An arginine juts from a loop at the edge of this binding site, a positive charge beside a surface rich in leucine, valine and phenylalanine. It belongs to our target, peptide-methionine (R)-S-oxide reductase from Jannaschia, and the binder facing it is a nanobody.

Target sequence: MTDVSRRALLAALPAGAAATLAPAAMAEGHGDGFQYEIIRTDDEWRALLSDDEYAILREGGTERPKSDPLWDSTEAGMYACKGCDLPVYDARWKVVLDVGFLFYRHAEPDSVMTSIDRSVYGQLGGGTGDDGPVVPEGLSEDDLRALDTLLLIETHCRRCASHLGHILLVQQKLLHCINGTALNFTPETA

Starting nanobody: QVQLQESGGGLVQAGGSLRLSCTTSGFSFSEAIISWFRQAPGEEREFVGAILYLEVLTYYADSVKGRFTISRDNAKNTFYLQMNSLKTEDTAVYYCAANLVMGGSLINPEYYVYWGQGTQVTVSS

The two are predicted to dock like this:
């Protein structure tokens, strides 16, 4: 299974000279043979998305908490993937937590897929090497086993493979924790 | 309501030791990353170290490795920063911070939602 990688992995690969020819394709492929309905080149995605949107939807980034204005909205309606407009989250399942991301109990049927995200190694200061996140130095065997239990469940759009966020255990609830930057909202009565 | 409060700051001579406390409430520790940051006058906040609450995994900035240790006491909802072999360069306001959602950068303060008020540590020569 190919991990959907954060910008840290992609930043290590291109070294500034070549945005890797297929960083979005590598992130989108996930290695399981699934055929996404929308496949675009990096140039096409960059023309469609702002820099911040590209960093999240295509490079697997995470927005700053509370930076998207929809995080605390209770308005009824549908949230769709910003990359392709596939409906992914109905507001009826939204849970507002004072954490600053968009949380949902459920996704729309057949709208999102999952992968394993090992980017925690980069978050812990192991950095990102030529071939992805680097295991931090100085950890015991027990610490390394503990890191394997911190694998994040990444979630992404079934149609275009754009990164949306993660599925996490928050306050004893299993929730989809989603970047508002990755979503468009359509009010129910609009 | 998530709350963090630091205590234990003060004046100490170089080479000495000090232990800071961060009392927390309003969240499950199994779901949080707790980090210590520090800020000297005129400087940006600097990462000191973190503890991943699920696994008691700790990680430190190079400037404090071997001298500082983070630990926890779940029964008291308290995290500690034990600072040994203090240097004048360690003088700063020390903050504890929480990120309740895994994501973003561990060392970047912009990814932490909850912050304590800070406690002053002054290391004299």
């Amino acid at each position: 299974m190919t991990d959907v990688s954060r910008r840290a992995l992609l930043a290590a690969l291109p070294a500034g000279a070549a945005a890797t020819l297929a960083p979005a394709a590598m992130a989108e492929g996930h290695g399981d043979g699934f055929q996404y309905e929308i496949i675009r080149t990096d140039d096409e995605w960059r023309a469609l998305l702002s820099d911040d949107e590209y960093a999240i939807l295509r490079e697997g980034g995470t927005e700053r908490p509370k930076s998207d204005p929809l995080w605390d909205s209770t308005e009824a309606g549908m949230y769709a993937c910003k990359g392709c407009d596939l409906p992914v989250y109905d507001a009826r399942w939204k849970v507002v937590l004072d954490v600053g991301f968009l949380f949902y109990r459920h996704a729309e049927p057949d709208s999102v897929m999952t992968s394993i995200d090992r980017s925690v190694y980069g978050q812990l200061g192991g950095g990102t090497g030529d071939d992805g996140p680097v295991v931090p130095e100085g950890l015991s065997e027990d610490d390394l086993r503990a890191l394997d239990t911190l694998l994040l469940i990444e979630t992404h759009c079934r149609r275009c493979a754009s990164h949306l966020g993660h599925i996490l255990l928050v306050q004893q609830k299993l929730l989809h924790c989603i970047n508002g930057t990755a979503l468009n909202f359509t009010p129910e009565t609009a | 309501q998530v709350q963090l409060q630091e205590s234990g700051g003060g004046l100490v001579q170089a080479g000495g030791s000090l232990r800071l406390s961060c009392t927390t409430s309003g969240f499950s520790f199994s779901e949080a990353i707790i980090s210590w940051f520090r800020q000297a006058p005129g400087e940006e906040r600097e990462f000191v170290g973190a503890i991943l609450y699920l696994e008691v995994l700790t990680y430190y900035a190079d400037s404090v490795k071997g001298r500082f240790t983070i630990s926890r006491d779940n029964a008291k909802n308290t995290f500690y920063l034990q600072m040994n072999s203090l240097k004048t360069e360690d003088t700063a306001v020390y903050y504890c911070a929480a990120n309740l959602v895994m994501g973003g950068s561990l060392i970047n303060p912009e990814y932490y939602v909850y912050w304590g008020q800070g406690t002053q540590v002054t290391v004299s020569s």

Every structure and binding outcome here is a computer prediction, not a measurement. Residues are numbered sequentially along each chain, without an antibody numbering scheme.

That arginine is the target's R64, and it starts out between E110 and Y111 of the nanobody's CDR3. In the same binder loop, V101 rests among the target's V99, F101, F103, L168 and C177. CDR2 gathers around target L124, while CDR1 meets target residues 169 to 171. Each variant is compared with the template, meaning the best design so far, and its changes carry forward only if it ranks higher.

The first variant combines Y59→V in CDR2 with V113→Q in CDR3. The tyrosine leans on target L124, and the valine on target P65 and V99. The pair underperforms in silico, and the nanobody can no longer be placed with confidence. Lost hydrophobic contact is a plausible cause, though either change could be responsible.

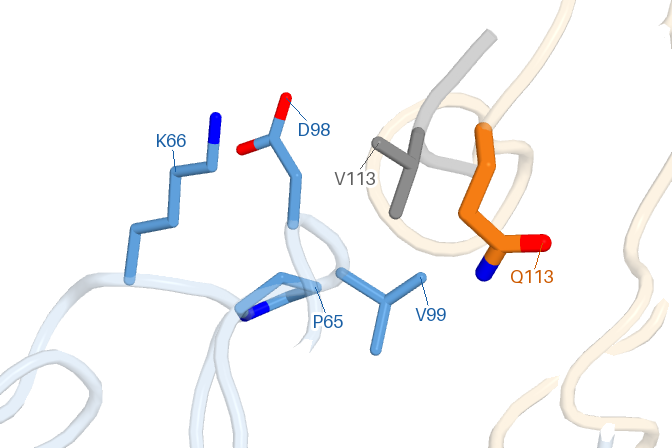
V113→Q near target P65, K66, D98 and V99, with the old side chain in gray, the new one in orange and target residues in blue. These views use one predicted model apiece and draw its polar contacts as dashes; some don't hold up in repeat predictions, and the text doesn't count them.

E55→V replaces a CDR2 glutamate that has no lasting contact with the target. The change is predicted to boost binding and joins the template. The valine meets target L150, the nanobody shifts, and binder S28 comes to rest on target Q171. A small nonpolar side chain probably suits this leucine-rich stretch better than a carboxylate does.

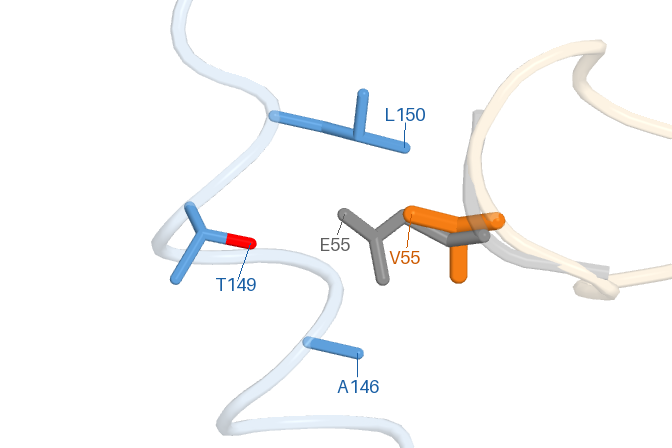
E55→V beside target A146, T149 and L150.

E110→L removes the CDR3 glutamate that lies against target R64 and forms a salt bridge with it. The result is a large predicted loss. No reliable binding arrangement emerges, which suggests that the charge pair helps locate the loop in a way leucine cannot.

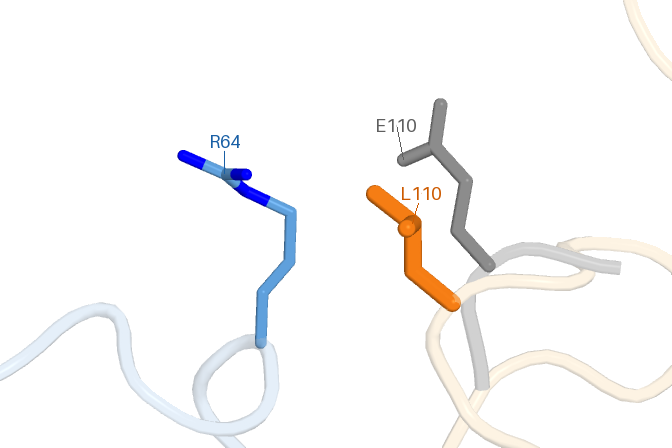
E110→L next to target R64.

G104→R adds a long, charged side chain to a CDR3 glycine whose backbone hydrogen-bonds to target Q123. This variant underperforms badly in silico, leaving the nanobody's position uncertain. The loop may need glycine's small size or its freedom to adopt unusual backbone angles.

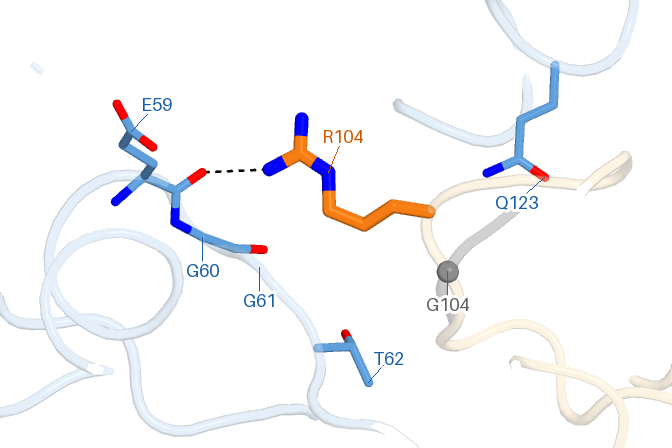
G104→R with target residues E59 to T62 and Q123.

Y111→Q alters the CDR3 tyrosine that lies along target E63, R64 and P65 and hydrogen-bonds to the backbone of T62. Binding is predicted to diminish sharply, and the complex has no dependable geometry. Glutamine can still form hydrogen bonds, so the likelier problem is the loss of the broad, flat ring.

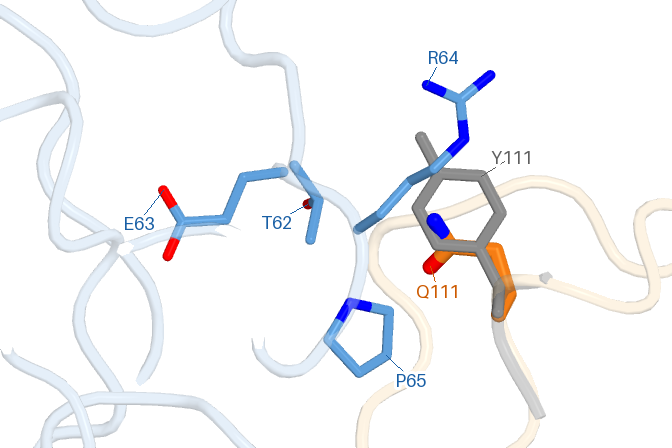
Y111→Q against target T62 to P65, with the variant laid onto the template's pose.

G103→R changes another CDR3 glycine, one that only grazes target T62. It brings a large predicted gain and enters the template. The arginine lies against target T62 and H166 and hydrogen-bonds to the histidine. Elsewhere, binder E31 picks up target L150 and L151, while binder V55 leaves L150 and binder L57 leaves target L147. The long side chain seems to fill unused space and bring a polar tip within reach of a partner.

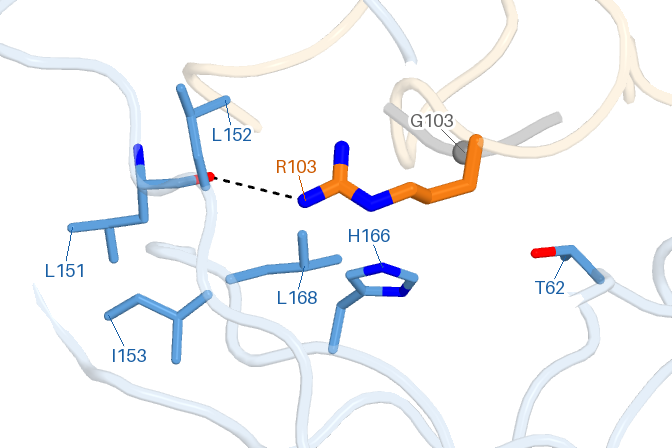
G103→R among target T62, L152, H166 and L168.

M102→L and L106→N come together in CDR3. The methionine touches target V120 and L150; the leucine touches target Q123 and L124, with a backbone hydrogen bond to Q123. Together they are predicted to diminish binding. The new L102 reaches target V120, L124 and L151, while N106 hydrogen-bonds to the Q123 backbone but gives up the leucine's packing. That lost packing may be the cost, although the two changes cannot be separated.

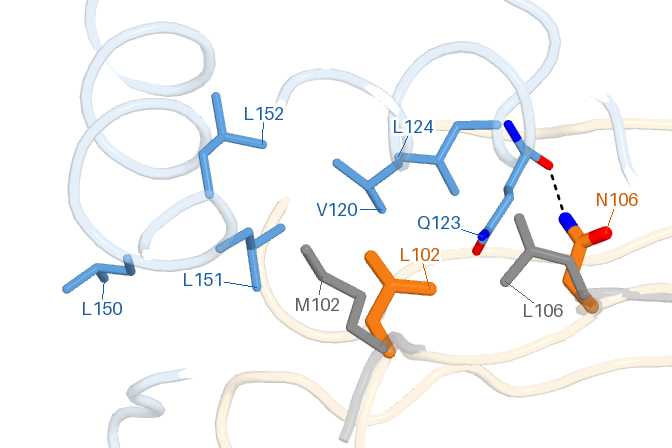
M102→L and L106→N near target V120, Q123, L124 and L150 to L152.

The next variant pairs I33→V in CDR1 with T58→I in CDR2. Both old residues are peripheral, just brushing target V120 and L124 respectively. The outcome is a predicted loss. V33 has no stable partner, and I58 forms a backbone hydrogen bond with target V134. The nanobody moves, separating binder S28 from target Q171 and binder F29 from target V99, so the new bond may come at CDR1's expense.

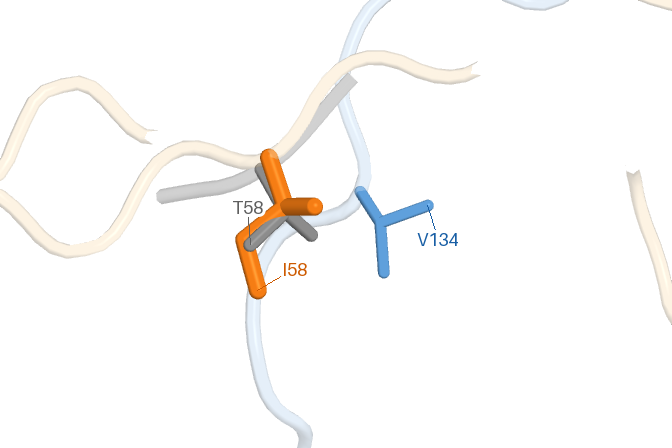
T58→I beside target V134.

S30→E and G104→E each add a negative charge. In the template, the CDR1 serine hydrogen-bonds to the backbone of target L169, and the glycine's backbone to target Q123. The combination underperforms by a wide margin in silico. E30 hardly reaches L169, while E104 keeps the Q123 bond and adds one to target T62. The pose shifts, and binder E31 loses target L150 and L151. Either change could be at fault, but the result fits the idea that position 104 has little room.

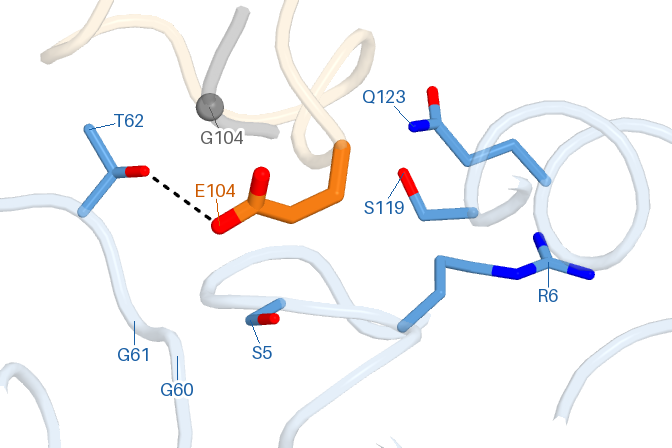
G104→E near target G60, G61, T62 and Q123, with the old binder laid onto the new pose.

L100→I merely moves a branch in a CDR3 side chain that rests on target V99. The predicted loss is large. Isoleucine still touches V99, and binder V101 even gains contacts, but binder S28 and F29 let go of target Q171 and V99. Branching closer to the backbone may nudge CDR3 enough to unseat CDR1.

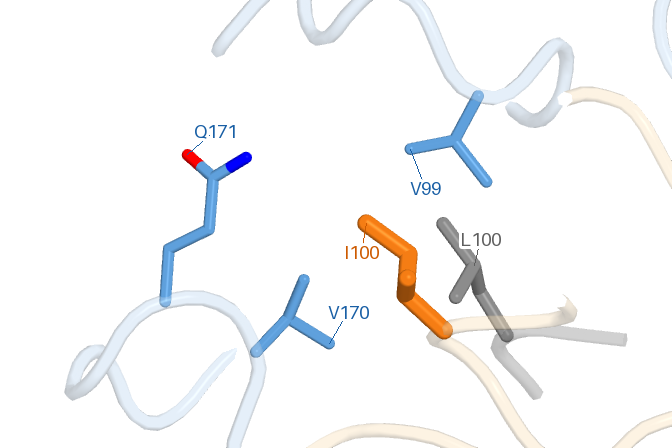
L100→I with target V99, V170 and Q171.

R103→H replaces the arginine that touches target T62 and hydrogen-bonds to H166. This is predicted to diminish binding greatly. Histidine contacts both residues, plus target L152, but its hydrogen bond goes to T62, and CDR1 loses its bonds to the backbone of target L151 and Q171. Occupying the space is apparently not enough without arginine's reach or charge.

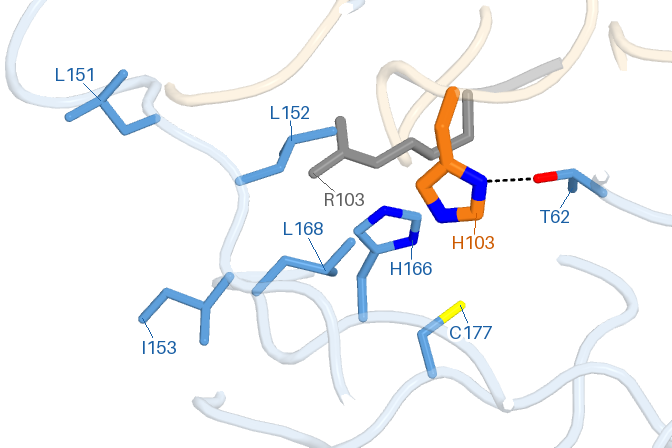
R103→H among target T62, L152, H166 and L168.

R103→L with G104→Q changes both the arginine at target T62 and H166 and the glycine bonded to target Q123. In silico, the variant heavily underperforms the template. Leucine sits against target L152 and H166 with no hydrogen bond, and glutamine only skims target G60 to T62 and Q123. The nanobody shifts and sheds CDR1 bonds to target L151 and Q171. Given the single changes at these positions, both substitutions probably contribute.

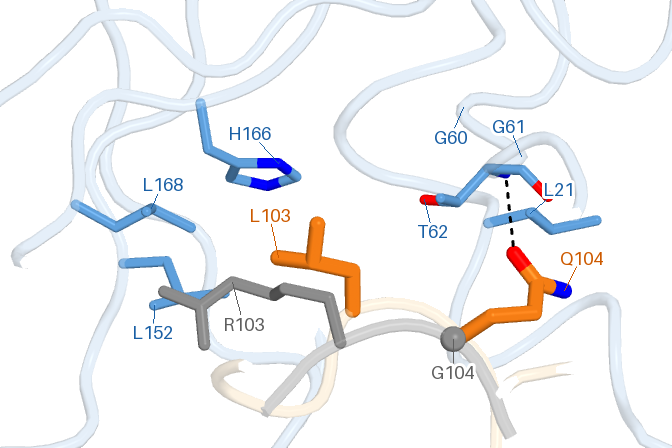
R103→L and G104→Q near target T62, L152 and H166, with the old binder laid onto the new pose.

V55→K and M102→W enlarge a valine that now touches target D143 and A146 and a methionine that touches target V120 and L150. A large predicted loss follows. Lysine finds no steady partner, not even the acidic D143. Tryptophan keeps the methionine's contacts and adds target Q123, but the pose changes and CDR1 slips from target L150 and Q171. The cause could be charge at 55, bulk at 102, or both.

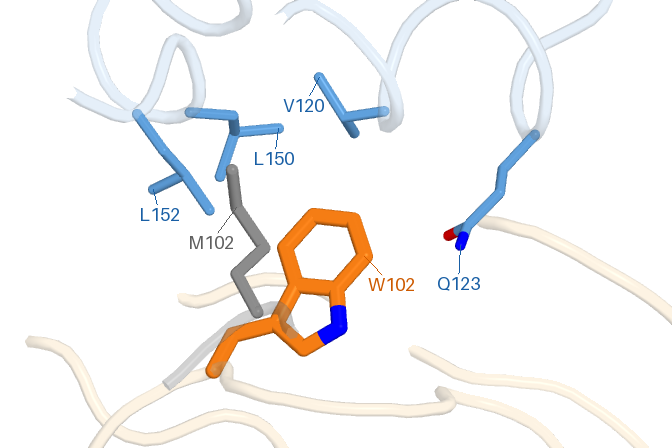
M102→W with target V120, Q123, L150 and L152.

L106→Y puts a ring in place of the CDR3 leucine that nestles against target Q123 and L124. It underperforms in silico. Tyrosine holds on to L124 but loses Q123, including the backbone hydrogen bond, and binder L57 and Y59 part from target L124 and G125. The ring may crowd the place where CDR2 and CDR3 share the target's helix.

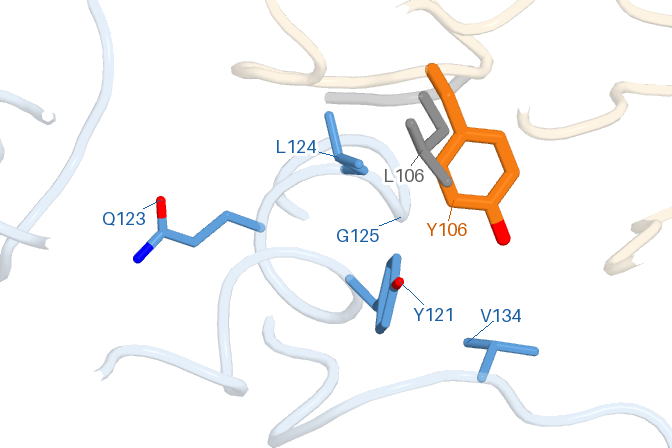
L106→Y near target Y121, Q123, L124 and G125.

E31→N and Y111→F act on separate loops. The CDR1 glutamate touches target L150 and L151 and hydrogen-bonds to the L151 backbone, while the CDR3 tyrosine covers target T62 to P65 and bonds to the T62 backbone. The pair is predicted to boost binding, and both changes pass into the template. N31 keeps the L151 bond and now rests on target L168. F111 covers the same stretch without the T62 bond, so the hydroxyl looks dispensable. A neutral amide may suit the surrounding leucines better than a charge, but neither change can be credited alone.

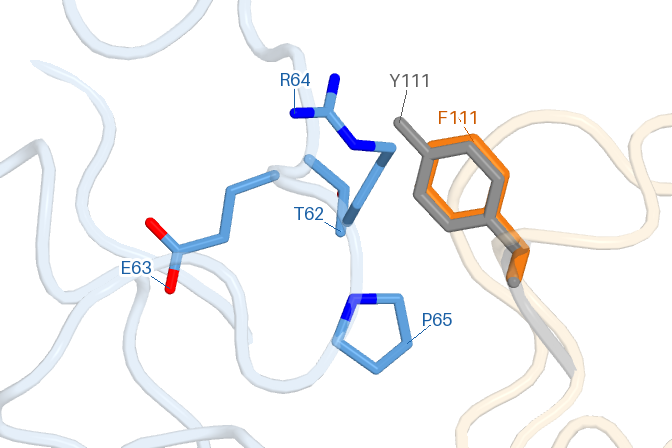
Y111→F against target T62 to P65, with the old binder laid onto the new pose.

S28→T adds a methyl group to a CDR1 serine that touches target Q171 and pairs with it backbone to backbone. Predicted binding is essentially unchanged, so the template keeps serine. Threonine makes the same contacts, as one might expect when the hydrogen bond involves no side chain.

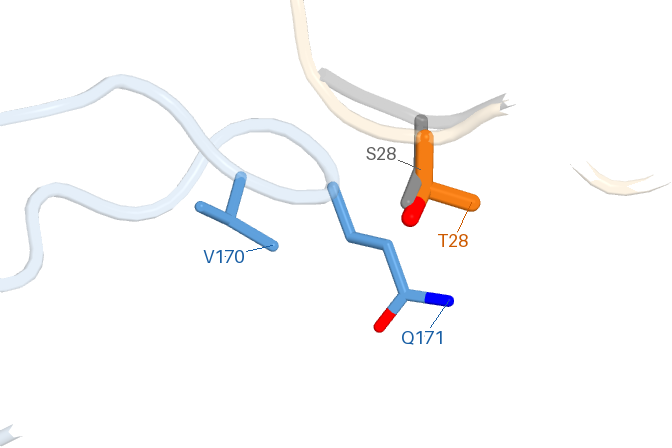
S28→T beside target V170 and Q171.

S28→V puts a fully nonpolar side chain at that same contact with target Q171. The variant runs about level with the template in silico, and serine stays. Both the packing and the backbone bond survive, suggesting that a hydroxyl matters little here.

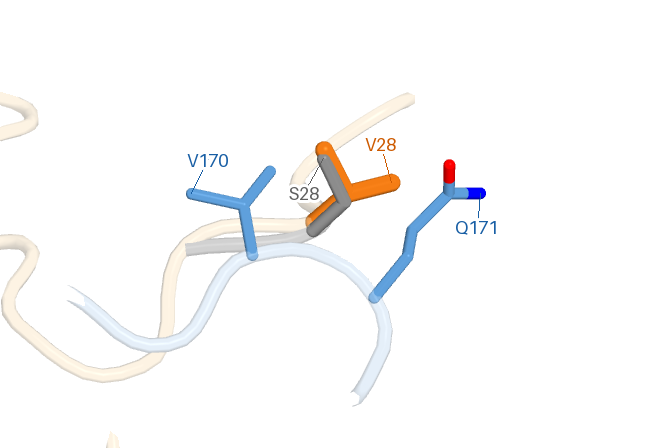
S28→V beside target V170 and Q171.

N31→R replaces the asparagine that bonds to the backbone of target L151 and touches L168. It is predicted to diminish binding severely. Arginine hydrogen-bonds along the target backbone from T149 to L151 and touches L150 and L152. However, binder S28 and S30 lose their backbone pairing with target Q171 and L169, and binder F29 leaves target F103. Accommodating so long a side chain appears to pull the rest of CDR1 out of place.

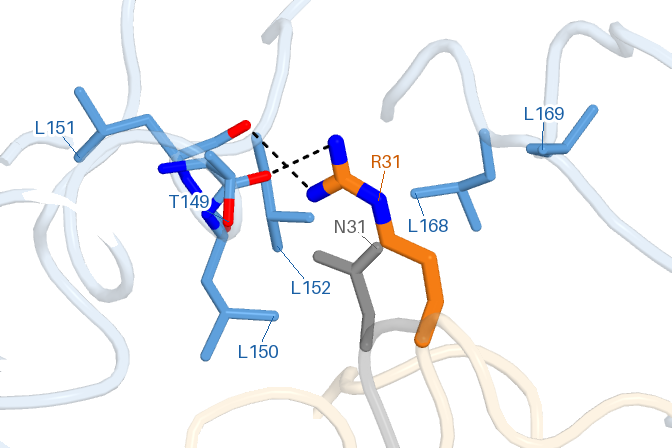
N31→R among target T149 to L152, L168 and L169.

The best design of the series carries E31→N, E55→V, G103→R and Y111→F. It far outperforms the starting nanobody in silico, and its interface is predicted with confidence.

Final nanobody: QVQLQESGGGLVQAGGSLRLSCTTSGFSFSNAIISWFRQAPGEEREFVGAILYLVVLTYYADSVKGRFTISRDNAKNTFYLQMNSLKTEDTAVYYCAANLVMRGSLINPEFYVYWGQGTQVTVSS

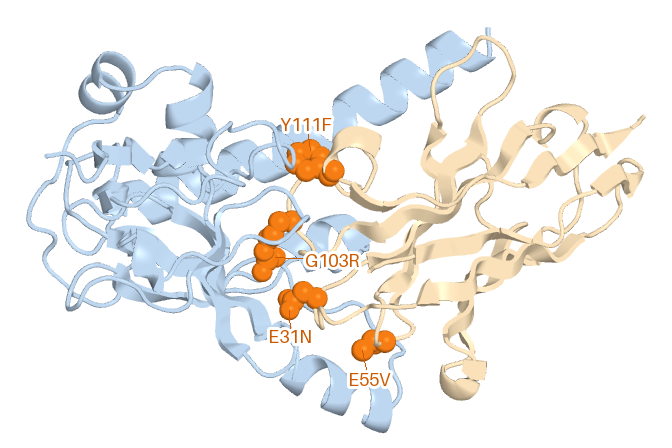
The whole final complex, with the target in pale blue, the binder in pale orange and side chains that differ from the start as orange spheres.

Against this target, the predictions favor a CDR3 with a few well-placed polar contacts: arginine at 103 reaching target H166, glycine at 104 with its backbone bonded to target Q123, and glutamate at 110 paired with target R64. An aromatic ring at 111 covers target T62 to P65, and phenylalanine suffices. Around these, the preferred side chains are hydrophobic and mostly moderate in size. Binder L100 and V101 meet the patch around target V99, F101 and L168, while binder M102 and L106 sit on the helix from V120 to L124. In CDR2, L52, L57 and Y59 surround target L124, and valine at 55 lies against target D143, A146 and L147.

In CDR1, the predictions favor intact backbone pairing from binder positions 28 and 30 to target Q171 and L169, with F29 against hydrophobic residues and a compact asparagine at 31. Position 28 accepts serine, threonine or valine. The changes to avoid are removing the charge at 110 or the ring at 111, shortening R103, swapping L100 for isoleucine, and adding bulk at 31, 104 or 106. Many of the predicted losses gain a local contact while loosening CDR1, so a new contact looks worthwhile only when that loop stays seated.